Interviewer: What surface of the target does the binder cover?

Designer: A largely helical patch on an ArsR family DNA-binding transcriptional regulator from Sphingomonas guangdongensis. We have no binding measurements, so every structure and outcome here is a computed prediction.

Interviewer: The target sequence is: MVKAAFLSLDRRPTCRYRGTMEVSRAARLFAALGQETRLAAVRALAAADADGLASGRLAALLKVPANTLSAHLGILVGAGLVSSERRGTSIVYRAVPDVRALVSEALFGE

The starting binder, a nanobody numbered sequentially along its chain, is: EVQLVESGGGLVQAGGSLRLSCVASGITVSDEDMAWYRQPPGNERDWVATIFDDLTIYADSVKGRFTVSRDNAKNTLYLQMNSLEPEDTATYYCWDLNNDIWGQGTLVTVSS

Backbone model:
Amino acid sequence: MVKAAFLSLDRRPTCRYRGTMEVSRAARLFAALGQETRLAAVRALAAADADGLASGRLAALLKVPANTLSAHLGILVGAGLVSSERRGTSIVYRAVPDVRALVSEALFGE
Amino acid sequence: EVQLVESGGGLVQAGGSLRLSCVASGITVSDEDMAWYRQPPGNERDWVATIFDDLTIYADSVKGRFTVSRDNAKNTLYLQMNSLEPEDTATYYCWDLNNDIWGQGTLVTVSS
Repeated sequence: MVKAAFLSLDRRPTCRYRGTMEVSRAARLFAALGQETRLAAVRALAAADADGLASGRLAALLKVPANTLSAHLGILVGAGLVSSERRGTSIVYRAVPDVRALVSEALFGE
Repeated sequence: EVQLVESGGGLVQAGGSLRLSCVASGITVSDEDMAWYRQPPGNERDWVATIFDDLTIYADSVKGRFTVSRDNAKNTLYLQMNSLEPEDTATYYCWDLNNDIWGQGTLVTVSS
């Protein structure tokens, strides 16, 4: 059936959106958020202004040791929830601009 | 009981290489988020590297010289250290982030 073949060939979603996130990437994103310190860090960074926060300031806000926070921040950067930027001798961290949309895409596939 | 035991430290000349091991018991290394830290003499512990799922993340000071890997058959985390410099002298620790358990450390001394 030619008409059915055309419909099958047009299987692309009407909006391919920001992309369909692979399940493994989504699982990693939620695993990264599934720890108290990392969740609190993302919340604090999302609430901060566009300037972001240096790791020492973030550690003080969260009341956690600054040295162990570095491993957690590395995980958040690797998972794509947080970005980092070297400014002189300091590293400044920010929640990614569309972190809510990213989490929604991970959960719902769109 | 969860235990982490580091080994493989020692004296090495600048430019040399060492591989550190962290043997785990009471957990499966491939299921854990694990990190390497180091404590230079007279200083605080500094983050070196993390393995999280299939990601490895490195501190800028070691990126390109150090590699984290694991051997599931031996339940062991490794830190391969190449192009060692005197500034790499430290006691190296592995850390299980999920259980908050540290090893006792292994000393690495890099001489010129």

How do they meet?

Designer: The binder's CDR2 loop lies across the target's Ala31, Ala32, Gly74, Ile75 and Gly78, with acidic residues from CDR1 and CDR2 reaching target arginines. Binder framework residues Tyr37 and Trp47, and Trp95 in CDR3, cover the target from Asn67 to Ala71.

Interviewer: The first trial puts histidine in place of Thr50 and leucine in place of Phe52, both in CDR2, and lysine in place of Leu97 in CDR3. What happens?

Designer: Thr50 rests on the target's Ile75, Phe52 on Arg28, Ala31, Ala32 and Ile75, and Leu97 grazes Ala71, His72 and Ile75. The variant is far inferior by the score, with no reliable binding pose. Bulk or charge near Ile75 may be responsible, but the substitutions can't be separated.

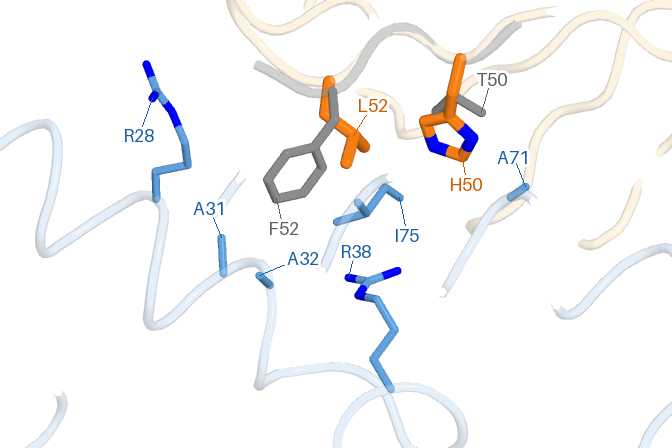
Histidine at 50 and leucine at 52 overlaid on the earlier pose near target Ala31, Ala32 and Ile75, with old side chains gray, new ones orange and target residues blue. Only one of the repeated predictions is pictured each time, with dashes for its possible hydrogen bonds; a bond that most other predictions lack is treated as absent in the text.

Interviewer: And glutamate in place of Asp33, in CDR1?

Designer: Asp33 forms a salt bridge with the target's Arg38. The modelled interface improves, making this the running best. Glutamate keeps the bridge, and its extra carbon may let it reach more comfortably.

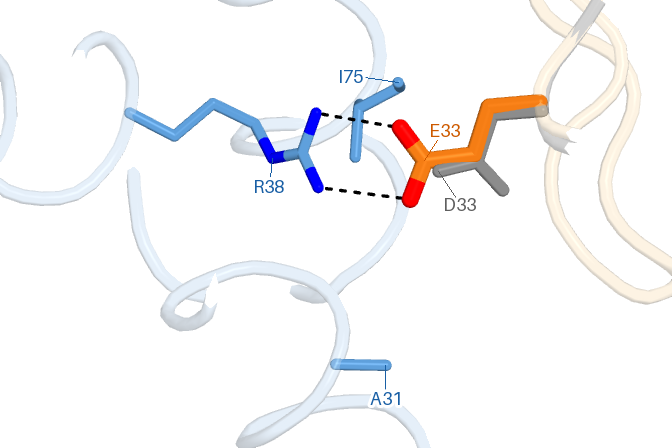
Glutamate in place of Asp33, beside target Arg38.

Interviewer: What about glutamine in place of Leu55, in CDR2?

Designer: Leu55 lies against the target's Arg28 and Gly78. The modelled interface deteriorates sharply. Glutamine hydrogen-bonds to the Gly78 backbone, but that apparently can't repay the lost nonpolar packing.

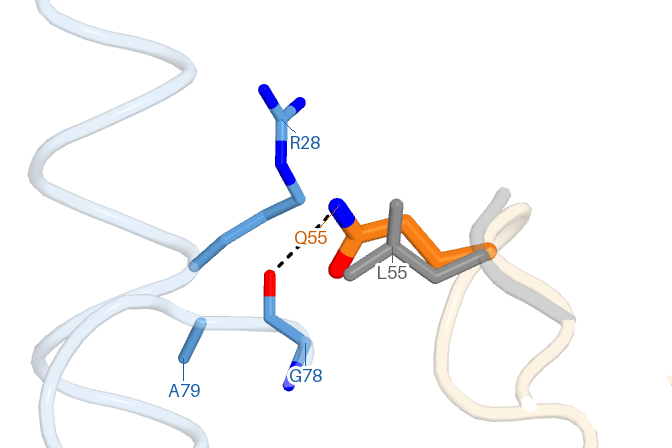
Glutamine in place of Leu55, with target Arg28, Gly78 and Ala79.

Interviewer: Next come serine in place of Thr50, methionine in place of Phe52 and methionine in place of Leu97.

Designer: Thr50 and Phe52 both press on the target's Ile75, while Leu97 only skims that area. The combination is superior by the score, and all three carry forward. Ser50 keeps Ile75 and adds a hydrogen bond to the target's Ala71 backbone. Met52 covers Ala31, Ala32 and Ile75, and Met97 settles onto Ala71, His72 and Ile75. Small or flexible side chains may fit around Ile75 more easily, though this trial can't divide the credit.

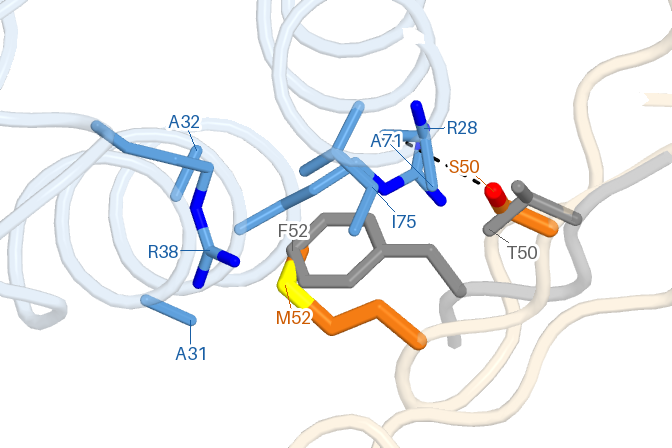
Serine at 50 and methionine at 52, with target Ala31, Ala32, Ala71 and Ile75.

Interviewer: How does isoleucine in place of Met97 fare?

Designer: Met97 sits against the target's Ala71, His72 and Ile75. The change is inferior by the score. Isoleucine hardly reaches them, probably because it is shorter and branched.

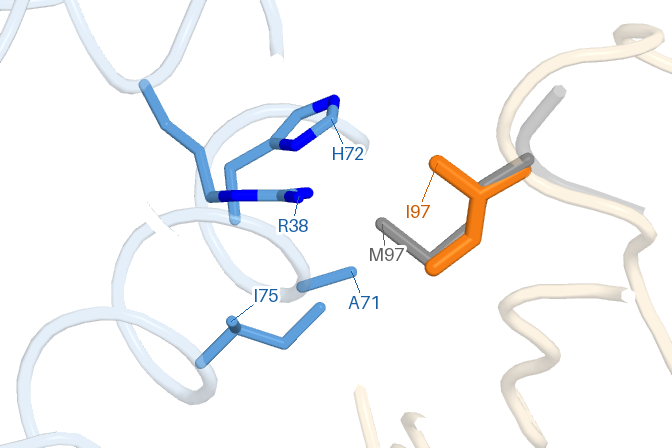
Isoleucine in place of Met97, facing target Ala71, His72 and Ile75.

Interviewer: And glutamate in place of Leu55?

Designer: That leucine touches the target's Arg28 and Gly78. The modelled interface deteriorates badly. Glu55 forms a salt bridge with Arg28, and the binder's Ile57 picks up Gly78. However, binder Asp54 loses its own Arg28 bridge, and Ser50 loses Ala71 and Ile75. The new charge seems to compete with its neighbour and shift the loop.

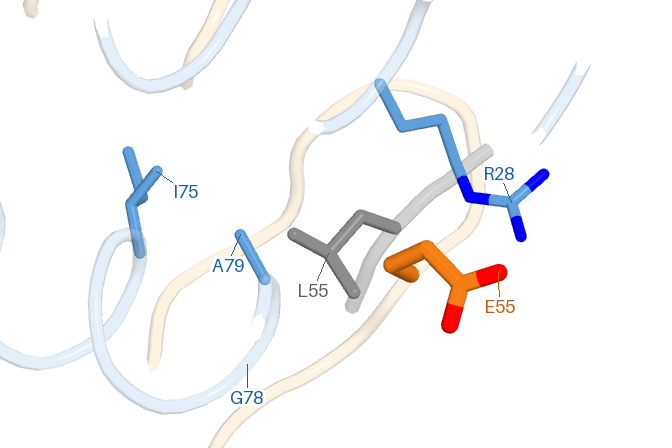
Glutamate in place of Leu55, near target Arg28 and Gly78.

Interviewer: What does methionine in place of Leu55 do?

Designer: From the same leucine contacts, Arg28 and Gly78, the result is about level by the score, so leucine stays. Methionine keeps both and also reaches the target's Ile75 and Ala79. It is plausibly just an equivalent nonpolar filler.

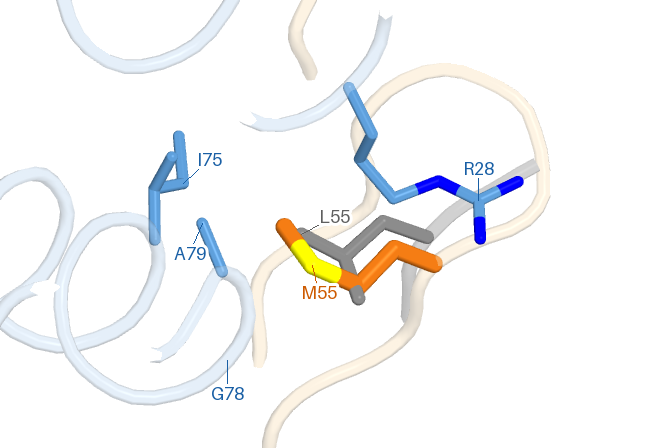
Methionine in place of Leu55, with target Arg28, Ile75, Gly78 and Ala79.

Interviewer: Now threonine in place of Ser50, valine in place of Ile57 in CDR2, and isoleucine in place of Met97.

Designer: Ser50 bonds to the target's Ala71, Ile57 covers Gly74 and Ile75, and Met97 spans Ala71, His72 and Ile75. The modelled interface is essentially unchanged, and the running best stands. Thr50 lacks the hydrogen bond, Val57 keeps only Gly74, and Ile97 makes faint contact. Since Ile97 alone is inferior, the others may compensate, but the contacts don't show how.

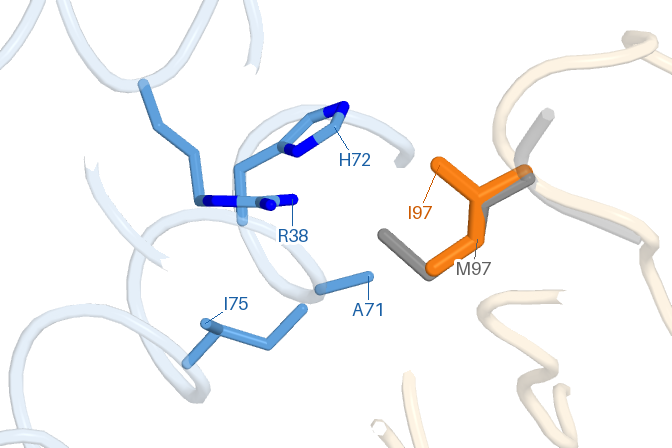
Isoleucine in place of Met97, near target Ala71, His72 and Ile75.

Interviewer: What of lysine in place of Ser50, proline in place of Asp53 and asparagine in place of Ile57?

Designer: Ser50 and Ile57 flank the target's Ile75. Asp53, which bridges to Arg28 in the starting design, now just brushes Ala31. The variant is greatly inferior by the score and finds no dependable pose. Lysine may not fit serine's space, or proline may distort CDR2.

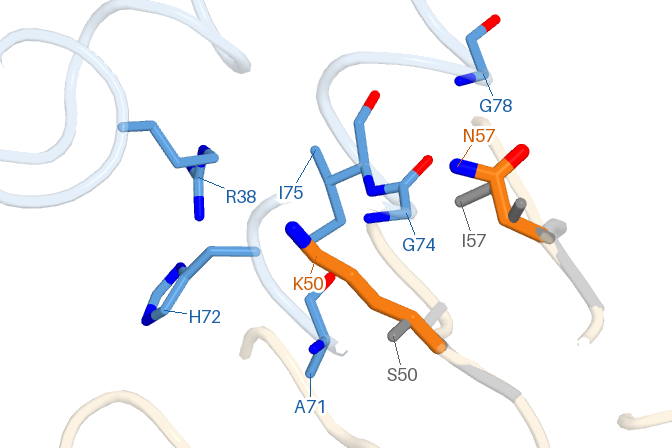
Lysine at 50 and asparagine at 57 overlaid on the earlier pose, with target Ala71, Gly74 and Ile75.

Interviewer: And histidine in place of Ser50, glutamate in place of Asp53 and threonine in place of Ile57?

Designer: The old residues again touch the target's Ala71, Gly74 and Ile75 and, lightly, Ala31. The modelled interface deteriorates severely, leaving no trustworthy pose. Both variants with His50 end this way, which suggests crowding there without isolating it.

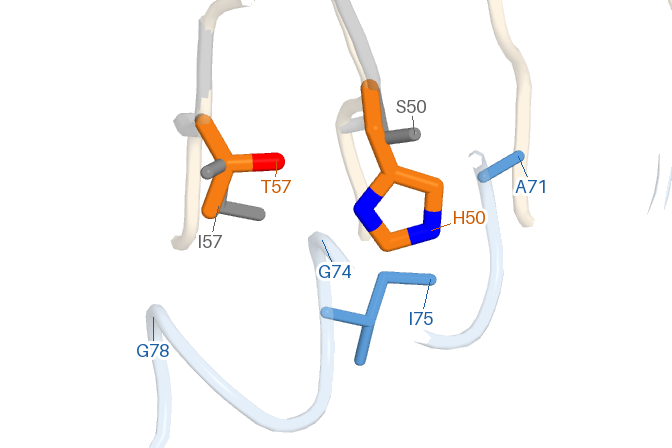
Histidine at 50 and threonine at 57 overlaid on the earlier pose, with target Ala71, Gly74 and Ile75.

Interviewer: How about tyrosine in place of Leu55?

Designer: Leucine leans on the target's Arg28 and Gly78. By the score, tyrosine is far inferior. It keeps both contacts and hydrogen-bonds to the Ile75 backbone, so the contacts don't explain the drop. The rigid ring may fit awkwardly.

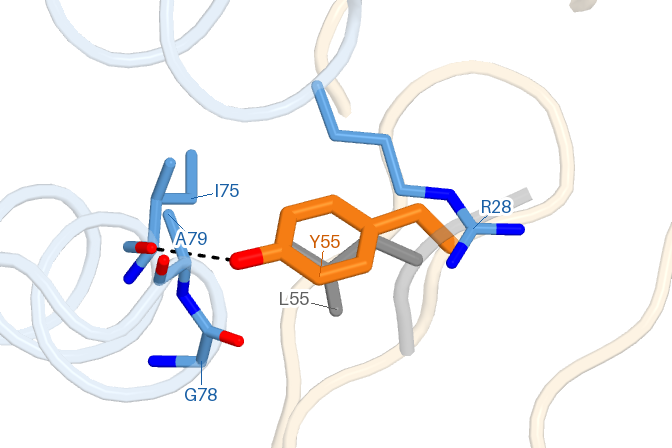
Tyrosine in place of Leu55, with target Arg28, Ile75 and Gly78.

Interviewer: Then leucine in place of Met97, restoring the original residue?

Designer: Methionine covers the target's Ala71, His72 and Ile75. Without it, the modelled interface deteriorates markedly. Leucine holds only His72, again suggesting that a long, unbranched chain reaches this surface better.

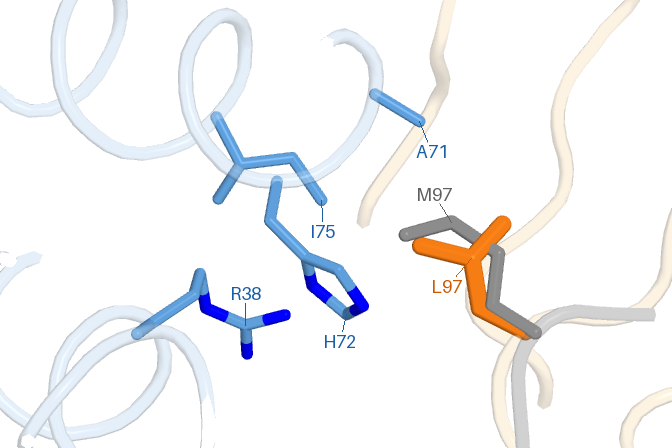
Leucine in place of Met97, facing target Ala71, His72 and Ile75.

Interviewer: What follows from tyrosine in place of Asp54, in CDR2?

Designer: Asp54 is salt-bridged to the target's Arg28. This substitution is inferior by the score. Tyrosine lies against the arginine, while the binder's Leu55 loses touch with it. A ring seems a poor trade for the charge pair.

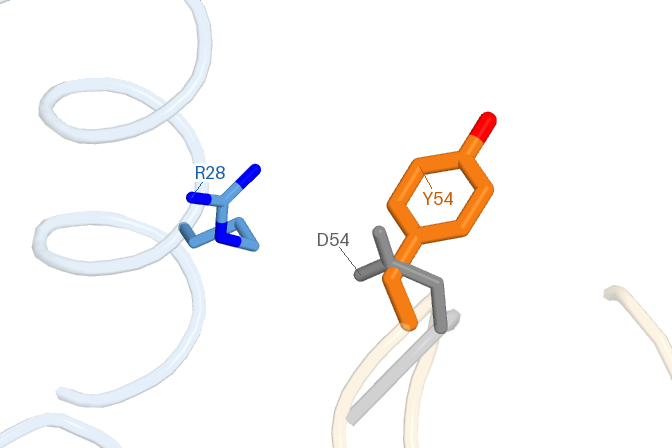
Tyrosine in place of Asp54, beside target Arg28.

Interviewer: Take asparagine in place of Asp54, phenylalanine in place of Leu55 and glutamate in place of Ile57.

Designer: Asp54 pairs with the target's Arg28, Leu55 meets Arg28 and Gly78, and Ile57 covers Gly74 and Ile75. The modelled interface deteriorates greatly. Asn54 has no lasting contact, Phe55 adds Ala79, and Glu57 trades Ile75 for Val77. The missing salt bridge probably contributes, though any of the three could hurt.

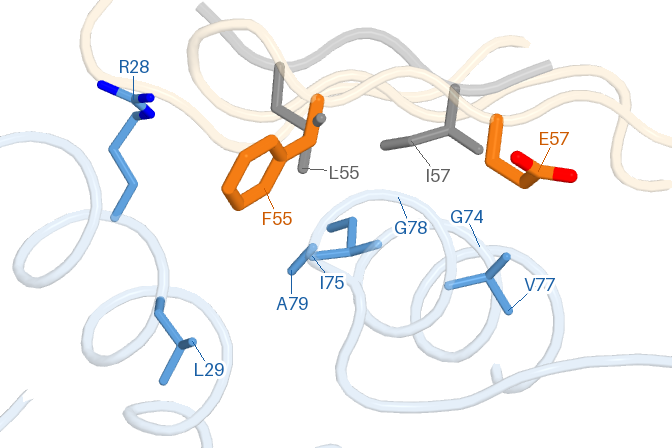
Phenylalanine at 55 and glutamate at 57, with target Arg28, Gly74, Val77, Gly78 and Ala79.

Interviewer: And lysine in place of Asp53, alanine in place of Asp54 and isoleucine in place of Leu55?

Designer: Asp53 skims the target's Ala31, while Asp54 and Leu55 hold Arg28. This set comes out far inferior by the score. Lys53 still only skims Ala31, Ala54 scarcely meets Arg28, and Ile55 touches Arg28, Gly78 and Ala79. Removing both acids and adding a positive charge near an arginine is a likely cause.

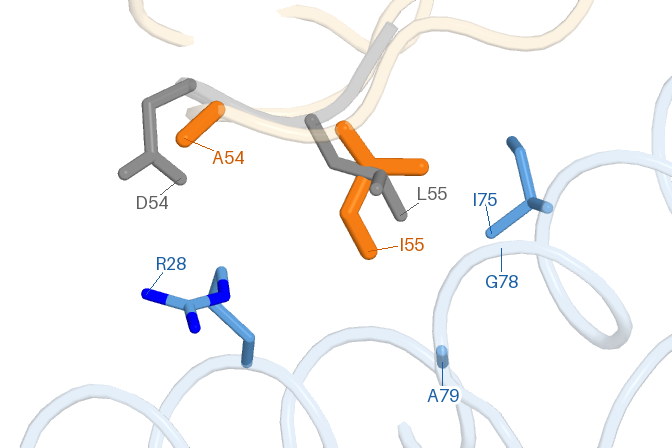
Alanine at 54 and isoleucine at 55, with target Arg28, Gly78 and Ala79.

Interviewer: What about threonine in place of Ile57, by itself?

Designer: Ile57 rests on the target's Gly74 and Ile75. The modelled interface improves, and this becomes the running best. Threonine stays against Gly74 and hydrogen-bonds to its backbone, which glycine's lack of a side chain probably leaves accessible. So the earlier trial containing Thr57 likely suffers from its other substitutions.

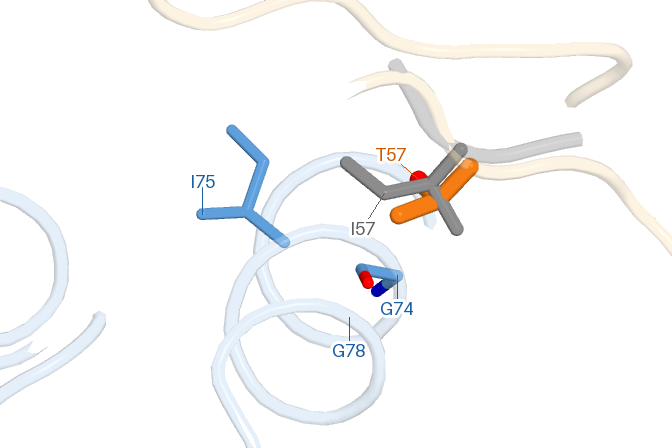
Threonine in place of Ile57, with target Gly74, Ile75 and Gly78.

Interviewer: And aspartate in place of Ser50?

Designer: Serine bonds to the target's Ala71 backbone and touches Ile75. Aspartate is far inferior by the score, with no credible pose. It would presumably bury a charge against nonpolar surface and a backbone carbonyl.

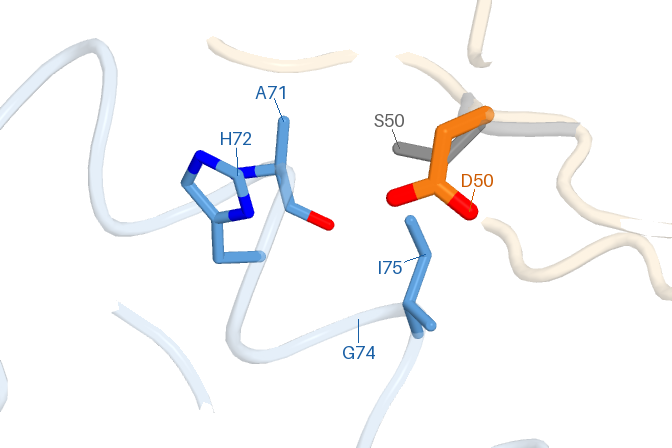
Aspartate in place of Ser50, overlaid on the earlier pose near target Ala71 and Ile75.

Interviewer: Which design is best overall?

Designer: The one combining Glu33, Ser50, Met52, Thr57 and Met97. It is far superior to the start by the score, and its interface is predicted with confidence.

Its sequence is: EVQLVESGGGLVQAGGSLRLSCVASGITVSDEEMAWYRQPPGNERDWVASIMDDLTTYADSVKGRFTVSRDNAKNTLYLQMNSLEPEDTATYYCWDMNNDIWGQGTLVTVSS

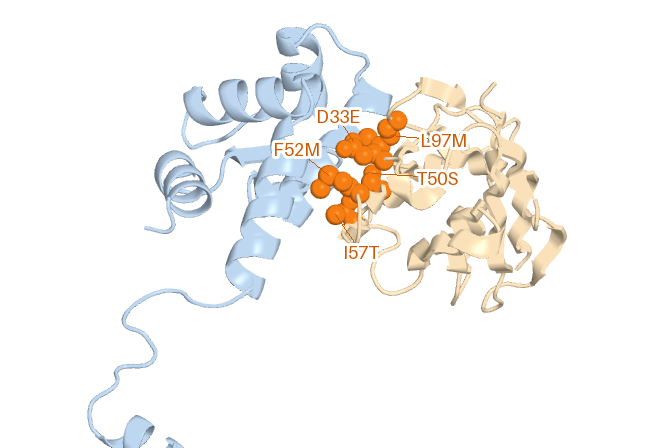
The final complex, with the target pale blue, the binder pale orange and side chains that differ from the start as orange spheres.

Interviewer: So what does this target want from a binder?

Designer: The predictions favor acids facing its arginines: binder Glu33 for Arg38 and Asp54 for Arg28. Around the target's Ile75 they favor flexible nonpolar side chains, with methionine at binder position 97, leucine or methionine at 55, and methionine at 52, though that is never tested alone. Small hydroxyl residues suit the exposed backbone, with binder Ser50 bonding to Ala71 and Thr57 to Gly74. The binder's Tyr37, Trp47 and Trp95, never varied, cover the target from Asn67 onward.

The predictions argue against charge, and probably bulk, at binder position 50, polar or aromatic residues at 55, shorter branched chains at 97, and giving up the acid at 54.